Designing a minibinder for DNA polymerase III subunit chi

The target is DNA polymerase III subunit chi from Hyphomicrobiales.

Target sequence: MADVWFYHLDREPVEDVLPGLLARGLQRGLRMAVQSPSVDRLILLSERLWAYEDVAFLAHGDDTTPMPEAQPIFLTASDANPNASAYRFFIDGAEPANVGNLARVSIMFDGNDPAIVEQARALWKRCKAEGHAISYWKQDEERRWKNQASS

Starting binder, the first reference: GTRWRARLKDGTEVIIEFDDRGNAVLEVPSKGIRIPFLLDESKDNVAVLRNREKGITLAITRRSPDRIEVNAILPDGEVKQARPDRDDRNR

Backbone model:
Amino acid sequence: MADVWFYHLDREPVEDVLPGLLARGLQRGLRMAVQSPSVDRLILLSERLWAYEDVAFLAHGDDTTPMPEAQPIFLTASDANPNASAYRFFIDGAEPANVGNLARVSIMFDGNDPAIVEQARALWKRCKAEGHAISYWKQDEERRWKNQASS
Amino acid sequence: GTRWRARLKDGTEVIIEFDDRGNAVLEVPSKGIRIPFLLDESKDNVAVLRNREKGITLAITRRSPDRIEVNAILPDGEVKQARPDRDDRNR
């Protein structure tokens, strides 16, 4: 059983939101991964991580980085998990291959795209049927993440 | 050999100088730090260098003639990253 968190993106793009979540995970000593089918998105995110507050503090690698097993944050277009992360973010429509192998699955989806919302709803239904703990998060006017529902 | 320079958040300068064999010396002049590294592996645009006495690994990725990414893996497993600039083009 995993905790499955759905992040409804409607006020900010994922590359403006995700670095802060990753920074908090690093402060907790977590190893994390981010999966996207879009190499361009991963490149954009990597640049934001290099620039986040100061260059040297959001250590990360991607599919082109040597020694990915050492990286606390791993960005990938595949299902690979070389840094043995238990906390995995899925963006741009990526879906987890096996939710049960993870402690936290974070689905970050574009809430302004009806097809993407429907995809997220279908995944929610499957995760609930499989017995995972589900939480839904949305930003308020001050861009704070608020839990809107749990199951 | 090439020479690369990065400036950390606190203003500290870090210099990495590679010799013709791919070995390197990492220097932090303001702190009197000088650490040699021996080339362990090299393939394509990637090199791994090690100081086995201190237990530090440098994983280097060359993105262009003037850009590298350095991942310093410390003995405790912490990774420090930098994108130093090439420092020998103006000399």
């Amino acid at each position: 059983m995993a905790d499955v968190w759905f992040y409804h993106l409607d006020r900010e793009p994922v590359e403006d939101v995700l670095p802060g979540l990753l920074a908090r995970g690093l402060q907790r000593g977590l190893r994390m991964a981010v999966q996207s089918p879009s190499v361009d998105r991963l490149i954009l995110l990597s640049e934001r991580l290099w620039a986040y507050e100061d260059v040297a503090f959001l250590a990360h690698g991607d599919d082109t980085t040597p020694m990915p097993e050492a990286q606390p944050i791993f960005l990938t277009a595949s299902d690979a998990n070389p840094n043995a992360s238990a906390y995995r973010f899925f963006i741009d429509g990526a879906e987890p291959a096996n939710v049960g192998n993870l402690a936290r699955v974070s689905i970050m989806f574009d809430g302004n795209d009806p097809a993407i919302v429907e995809q997220a709803r279908a995944l929610w239904k499957r995760c609930k049927a499989e017995g995972h703990a589900i939480s839904y998060w949305k930003q308020d006017e001050e861009r704070r993440w608020k839990n809107q529902a749990s199951s | 050999g090439t020479r690369w320079r990065a400036r950390l958040k606190d203003g500290t300068e870090v210099i990495i100088e590679f010799d013709d064999r791919g070995n390197a010396v990492l220097e932090v002049p303001s702190k009197g730090i000088r650490i040699p590294f021996l080339l362990d592996e090299s393939k394509d645009n990637v090199a791994v260098l090690r100081n086995r006495e201190k237990g530090i690994t440098l994983a280097i990725t060359r993105r262009s003639p003037d850009r590298i990414e350095v991942n310093a893996i410390l003995p405790d497993g912490e990774v420090k990253q930098a994108r130093p600039d090439r420092d020998d083009r103006n000399r």

Every structure here is computed, and every verdict on binding comes from a predicted interface, not a measurement.

Round 1. What happens if the binder changes arginine 63 to lysine and glutamate 69 to alanine? Prediction: It is far less likely to bind, by the model. In the reference, Arg63 hydrogen-bonds to target Thr64, and Glu69 rests against target Trp50. Shorter side chains may miss these partners, but the variant has no reliable placement to confirm this.

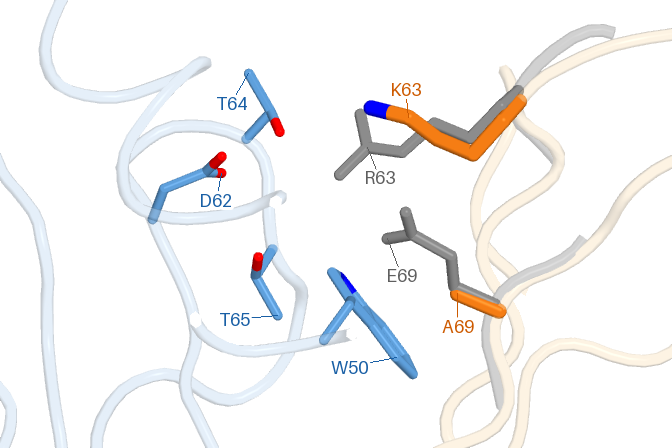
Arginine 63 to lysine and glutamate 69 to alanine, overlaid on the reference pose near target Trp50 and Thr64, with old side chains gray, new ones orange and target residues blue. In every panel, a dashed line is a polar contact in that particular model; the text counts only contacts that most of the models share.

Round 2. How about asparagine 71 to histidine with arginine 83 to valine? Prediction: The pair is expected to reduce affinity sharply, and no convincing complex emerges. Binder Asn71 hydrogen-bonds to target Gln71, while Arg83 forms a salt bridge with target Glu47 and touches Trp50. Valine cannot make that bridge, though the histidine may also matter.

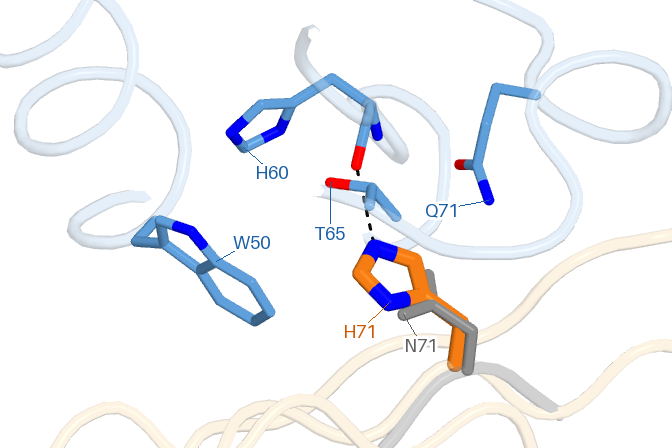
Asparagine 71 to histidine, with target Trp50, His60, Thr65 and Gln71.

Round 3. What does alanine 59 to tyrosine do alone? Prediction: Binding becomes much less likely, by the model. Binder Ala59, on strand 6, sits against target Pro66. With tyrosine the pose is uncertain, which suggests too little room for a ring.

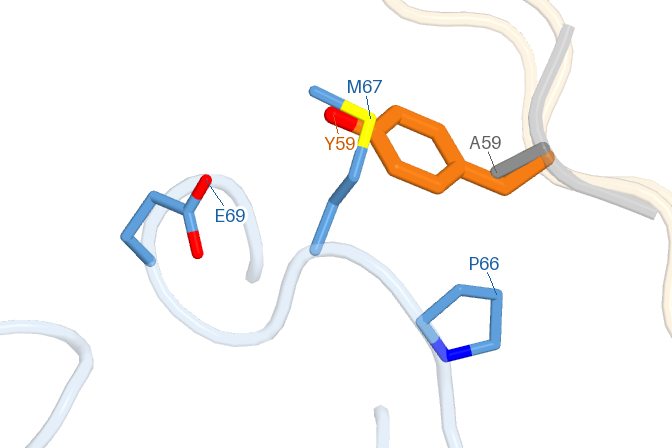
Alanine 59 to tyrosine, overlaid on the reference pose beside target Pro66 and Met67.

Round 4. What follows from arginine 50 to alanine, threonine 57 to valine and arginine 63 to tyrosine? Prediction: A large reduction in affinity is expected. In the reference, Arg50 grazes target Met67, Thr57 lies against it, and Arg63 bonds to target Thr64. The variant cannot be placed with confidence, and the three effects cannot be separated.

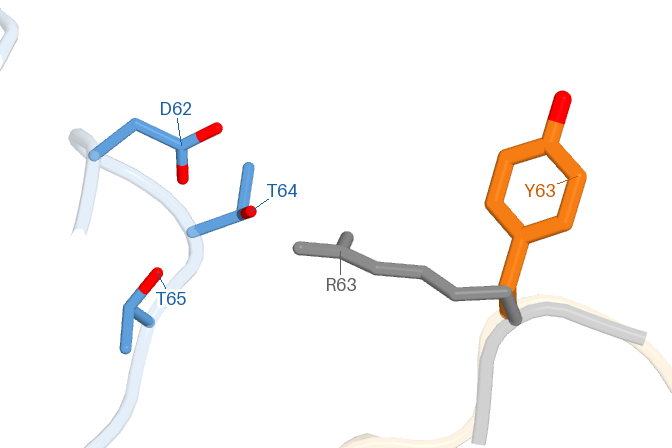
Arginine 63 to tyrosine, overlaid on the reference pose near target Asp62, Thr64 and Thr65.

Round 5. And valine 46 to tyrosine, valine 48 to arginine and glutamine 81 to tryptophan? Prediction: This binder is far less likely to bind, by the model, and finds no dependable pose. The valines on strand 5 meet target Pro66 and Met67, respectively. Gln81 touches target Trp50 and Ala59 and hydrogen-bonds to the His60 backbone. Any of the three larger side chains could crowd its site.

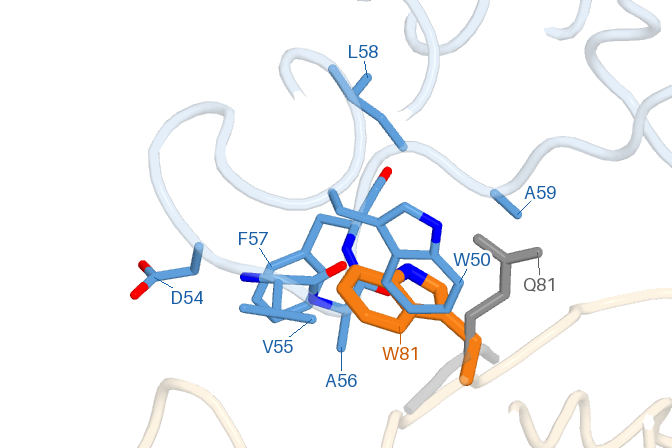
Glutamine 81 to tryptophan, overlaid on the reference pose near target Trp50, Leu58 and Ala59.

Round 6. What is the effect of glycine 77 to alanine? Prediction: Expected affinity is about the same. Gly77, on strand 8, only brushes target Ala70. The alanine makes no lasting contact, and binder Val79 loses touch with Ala70, suggesting that these contacts matter little. The reference keeps glycine.

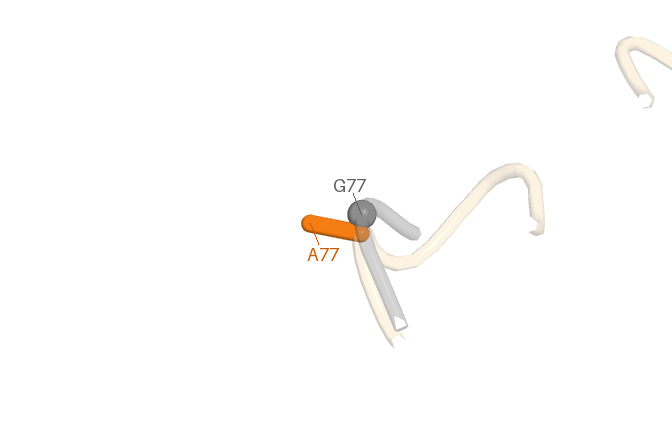
Glycine 77 to alanine, with no target residue close enough to draw.

Round 7. How do glutamate 69 to arginine, glutamine 81 to lysine and alanine 82 to phenylalanine fare? Prediction: They are expected to reduce affinity greatly. All three original residues lie by target Trp50, Ala82 only marginally. Added bulk and positive charge may disturb this patch, but the variant's pose is too uncertain to tell.

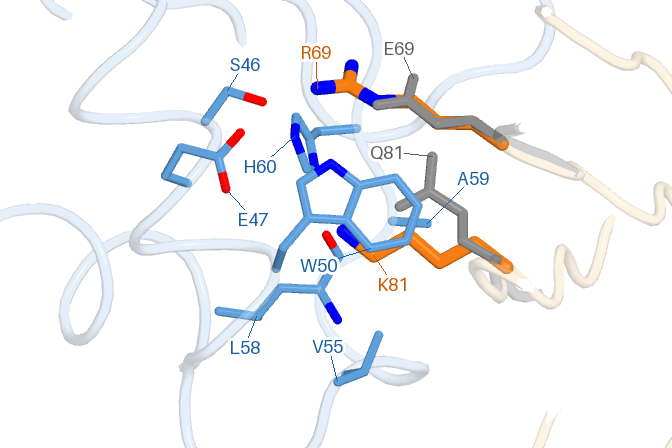
Glutamine 81 to lysine and glutamate 69 to arginine, overlaid on the reference pose near target Glu47, Trp50 and His60.

Round 8. What about asparagine 71 to glutamine alone? Prediction: The design is far more likely to bind, by the model, and becomes the reference. On strand 7, the new glutamine keeps the hydrogen bond to target Gln71 and adds one to the target's His60 backbone. Its extra methylene probably lets the amide reach both. The gain comes even though binder Thr57 loosens from target Met67 and binder Val79 from target Ala70.

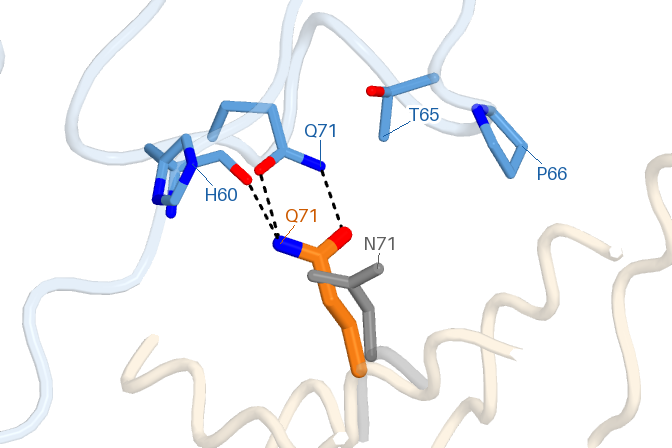
Asparagine 71 to glutamine, with target His60, Thr65, Pro66 and Gln71.

Round 9. What comes of proline 36 to valine, valine 46 to asparagine and asparagine 90 to aspartate? Prediction: The set is expected to enhance affinity, and all three are carried forward. Like the valine, Asn46 lies against target Pro66, but its amide also hydrogen-bonds to the Thr64 backbone. Binder positions 36 and 90 have no persistent target contact, so that bond is a plausible cause, though it is not tested alone.

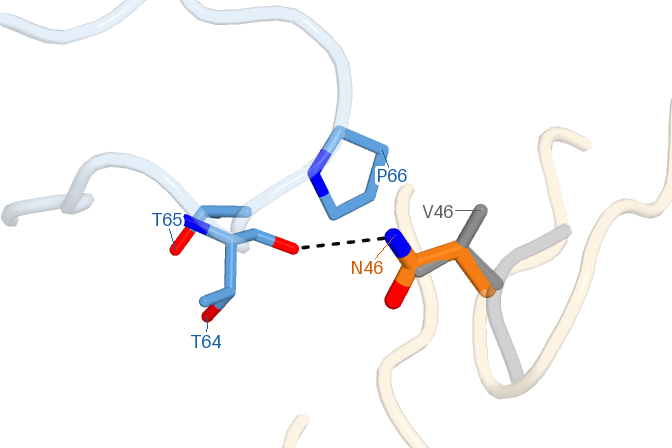
Valine 46 to asparagine, with target Thr64, Thr65 and Pro66.

Round 10. How does the binder respond to arginine 50 to tyrosine, glutamate 69 to serine and glutamine 81 to asparagine? Prediction: It is much less likely to bind, by the model, with no trustworthy pose. Reference Gln81 now hydrogen-bonds to target His60 and the backbones of Leu58 and His60, which a shorter amide may not reach. Glu69's contact with target Trp50 and Arg50's faint one with target Met67 are also at stake.

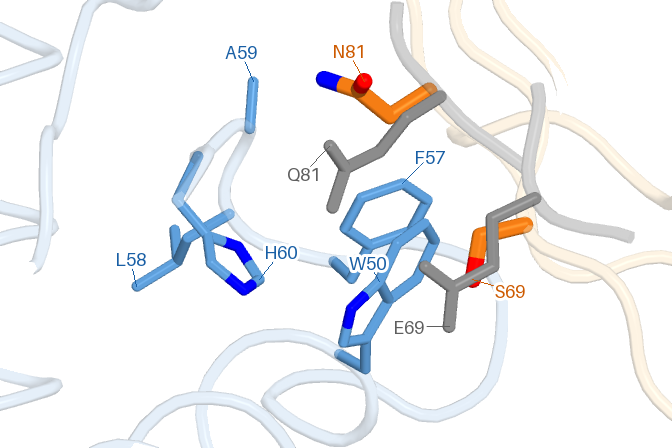
Glutamine 81 to asparagine and glutamate 69 to serine, with target Trp50, Leu58 and His60.

Round 11. What happens with threonine 2 to glutamate and lysine 54 to glutamate? Prediction: Binding is more likely, by the model, and both join the reference. Neither position, on strand 1 and in a loop, holds a target contact before or after. Binder Asn46 gains a contact with target Thr65, but the contacts offer no clear explanation.

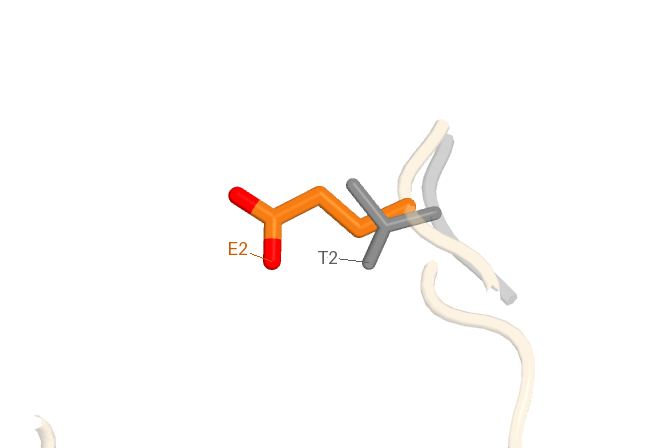
Threonine 2 to glutamate, with no target residue near enough to show.

Round 12. What of lysine 9 to methionine, asparagine 45 to tyrosine and alanine 59 to glutamate? Prediction: Together they are expected to reduce affinity steeply, leaving the pose unresolved. Reference Lys9 touches target Ala56 and hydrogen-bonds to the Tyr52 backbone, a bond methionine's side chain cannot donate. Glutamate would bring bulk and charge where binder Ala59 meets nonpolar target Pro66 and Met67. Asn45 has no stable contact to lose.

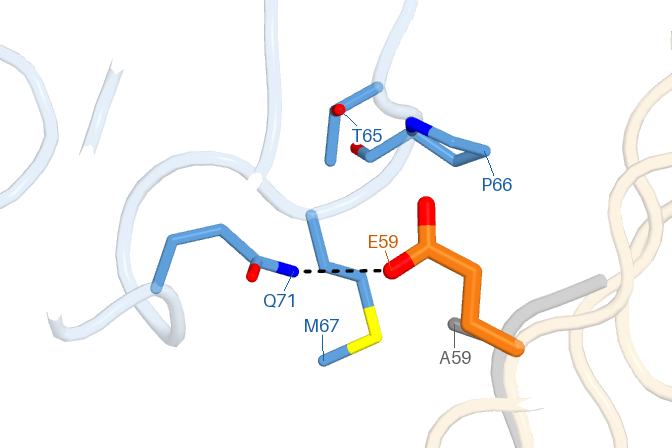
Alanine 59 to glutamate, with target Thr65, Pro66, Met67 and Gln71.

Round 13. Where do serine 42 to alanine, proline 65 to aspartate and glutamine 71 to asparagine lead? Prediction: The result is far less likely to bind, by the model. Binder Asn71 still bonds to target Gln71 but misses the His60 backbone, and binder Gln81 loses its bond to the target's Leu58 backbone. Binder Arg63 and Arg67 gain a hydrogen bond to target Thr64 and a salt bridge with Glu47, respectively, without compensating. Positions 42 and 65 make no steady contact, so the shorter amide is the likely cause, in line with round 8.

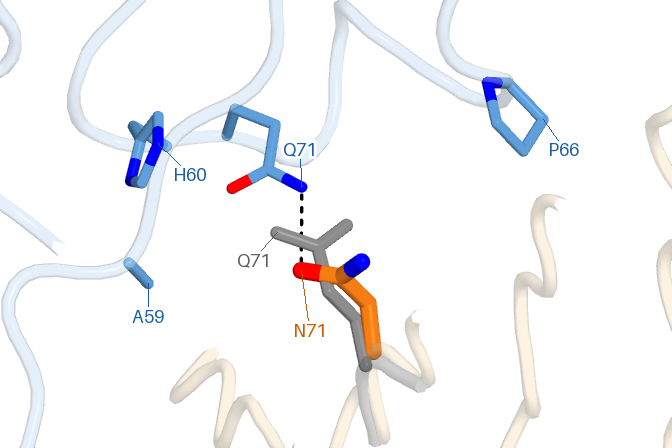
Glutamine 71 to asparagine, with target Ala59, His60, Pro66 and Gln71.

Round 14. What if the replacements are arginine 63 to glutamine, valine 79 to tyrosine and glutamine 81 to tyrosine? Prediction: Expected affinity drops a long way, and no credible pose remains. Reference Arg63 now only skims the target, but Val79 fits against target Ala59 and Pro72. Two rings on strand 8 may overfill the space and displace Gln81's hydrogen bonds.

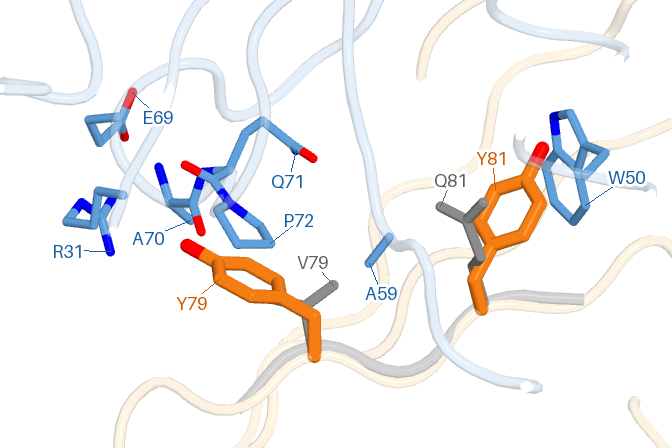
Glutamine 81 to tyrosine and valine 79 to tyrosine, overlaid on the reference pose near target Trp50, Ala59 and Pro72.

Round 15. How about valine 48 to leucine, threonine 57 to alanine and lysine 80 to alanine? Prediction: By the model, this variant is much less likely to bind. Leu48 reaches target Pro66 as well as Met67, but binder Asn46 loses target Thr65 and binder Ala59 loses Met67. Position 57 still grazes Met67, while position 80 gives up a faint contact with target Phe57. The leucine may push its neighbors away, although its effect is not isolated.

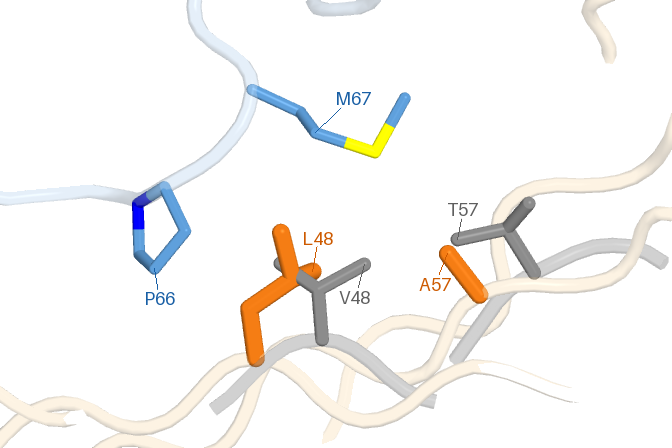
Valine 48 to leucine and threonine 57 to alanine, with target Pro66 and Met67.

Round 16. What does glutamine 81 to phenylalanine do by itself? Prediction: It is expected to reduce affinity heavily, and the model cannot settle on a pose. A ring might seem suited to target Trp50, but it cannot replace the amide's hydrogen bonds to target Leu58 and His60. Tryptophan, lysine, asparagine and tyrosine here also appear in poor variants, suggesting that both the amide and its reach matter.

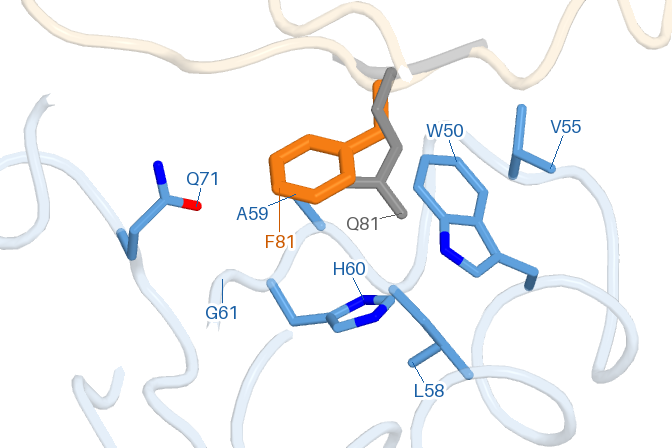
Glutamine 81 to phenylalanine, with target Trp50, Leu58, Ala59 and His60.

Round 17. What results from asparagine 45 to leucine, threonine 57 to alanine and alanine 59 to aspartate? Prediction: Binding is far less likely, by the model. Binder Asp59 keeps target Pro66 but loses Met67, and binder Asn46 loses target Thr65. Leu45 makes no lasting contact. The gains fall short: binder Ala57 settles against target Met67, Val48 reaches target Pro66, and Arg67 pairs with target Glu47. Like the tyrosine and glutamate before it, aspartate may be too large or polar for position 59.

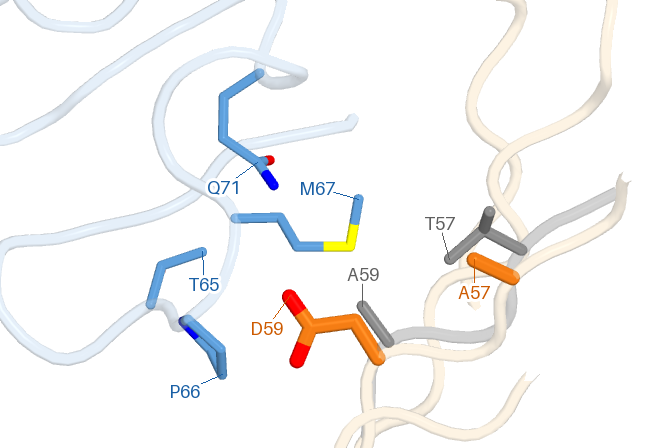
Alanine 59 to aspartate and threonine 57 to alanine, with target Thr65, Pro66, Met67 and Gln71.

The best design overall is the reference from round 11, which carries the replacements of rounds 8, 9 and 11. By the model, it has a confident interface and is far more likely to bind than the start.

Final sequence: GERWRARLKDGTEVIIEFDDRGNAVLEVPSKGIRIVFLLDESKDNNAVLRNREEGITLAITRRSPDRIEVQAILPDGEVKQARPDRDDRDR

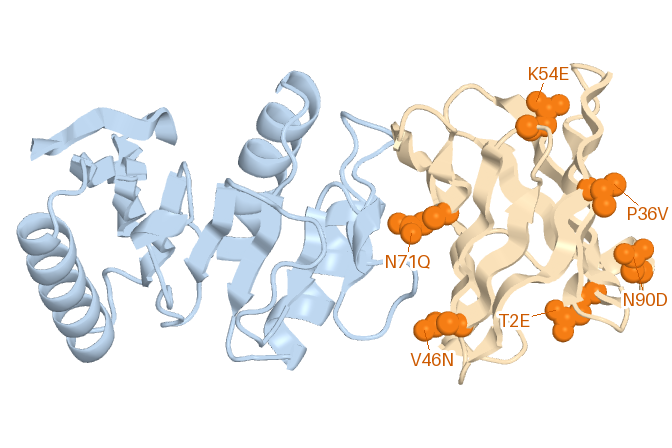
The final complex, with the target pale blue, the binder pale orange and side chains that differ from the start as orange spheres.

What does this target want from a binder? The predictions favor glutamine at binder positions 71 and 81, long enough to hydrogen-bond to the target's backbone at His60 and, from position 81, at Leu58. Single replacements support both choices, as they do a small residue at binder position 59, against target Pro66 and Met67.

With less direct evidence, the predictions favor binder Asn46 bonding to the target's Thr64 backbone, and nonpolar Val48, Ile73 and Val79 against target Met67, Ala70 and Pro72. They also retain binder Glu69 and Arg83 on target Trp50, with Arg83 paired to Glu47, and binder Lys9 at the target's Tyr52 backbone. They disfavor aromatic rings at binder positions 59 and 81, a shorter amide at 71 and, more tentatively, negative charge at 59 or extra bulk at 48 and 79.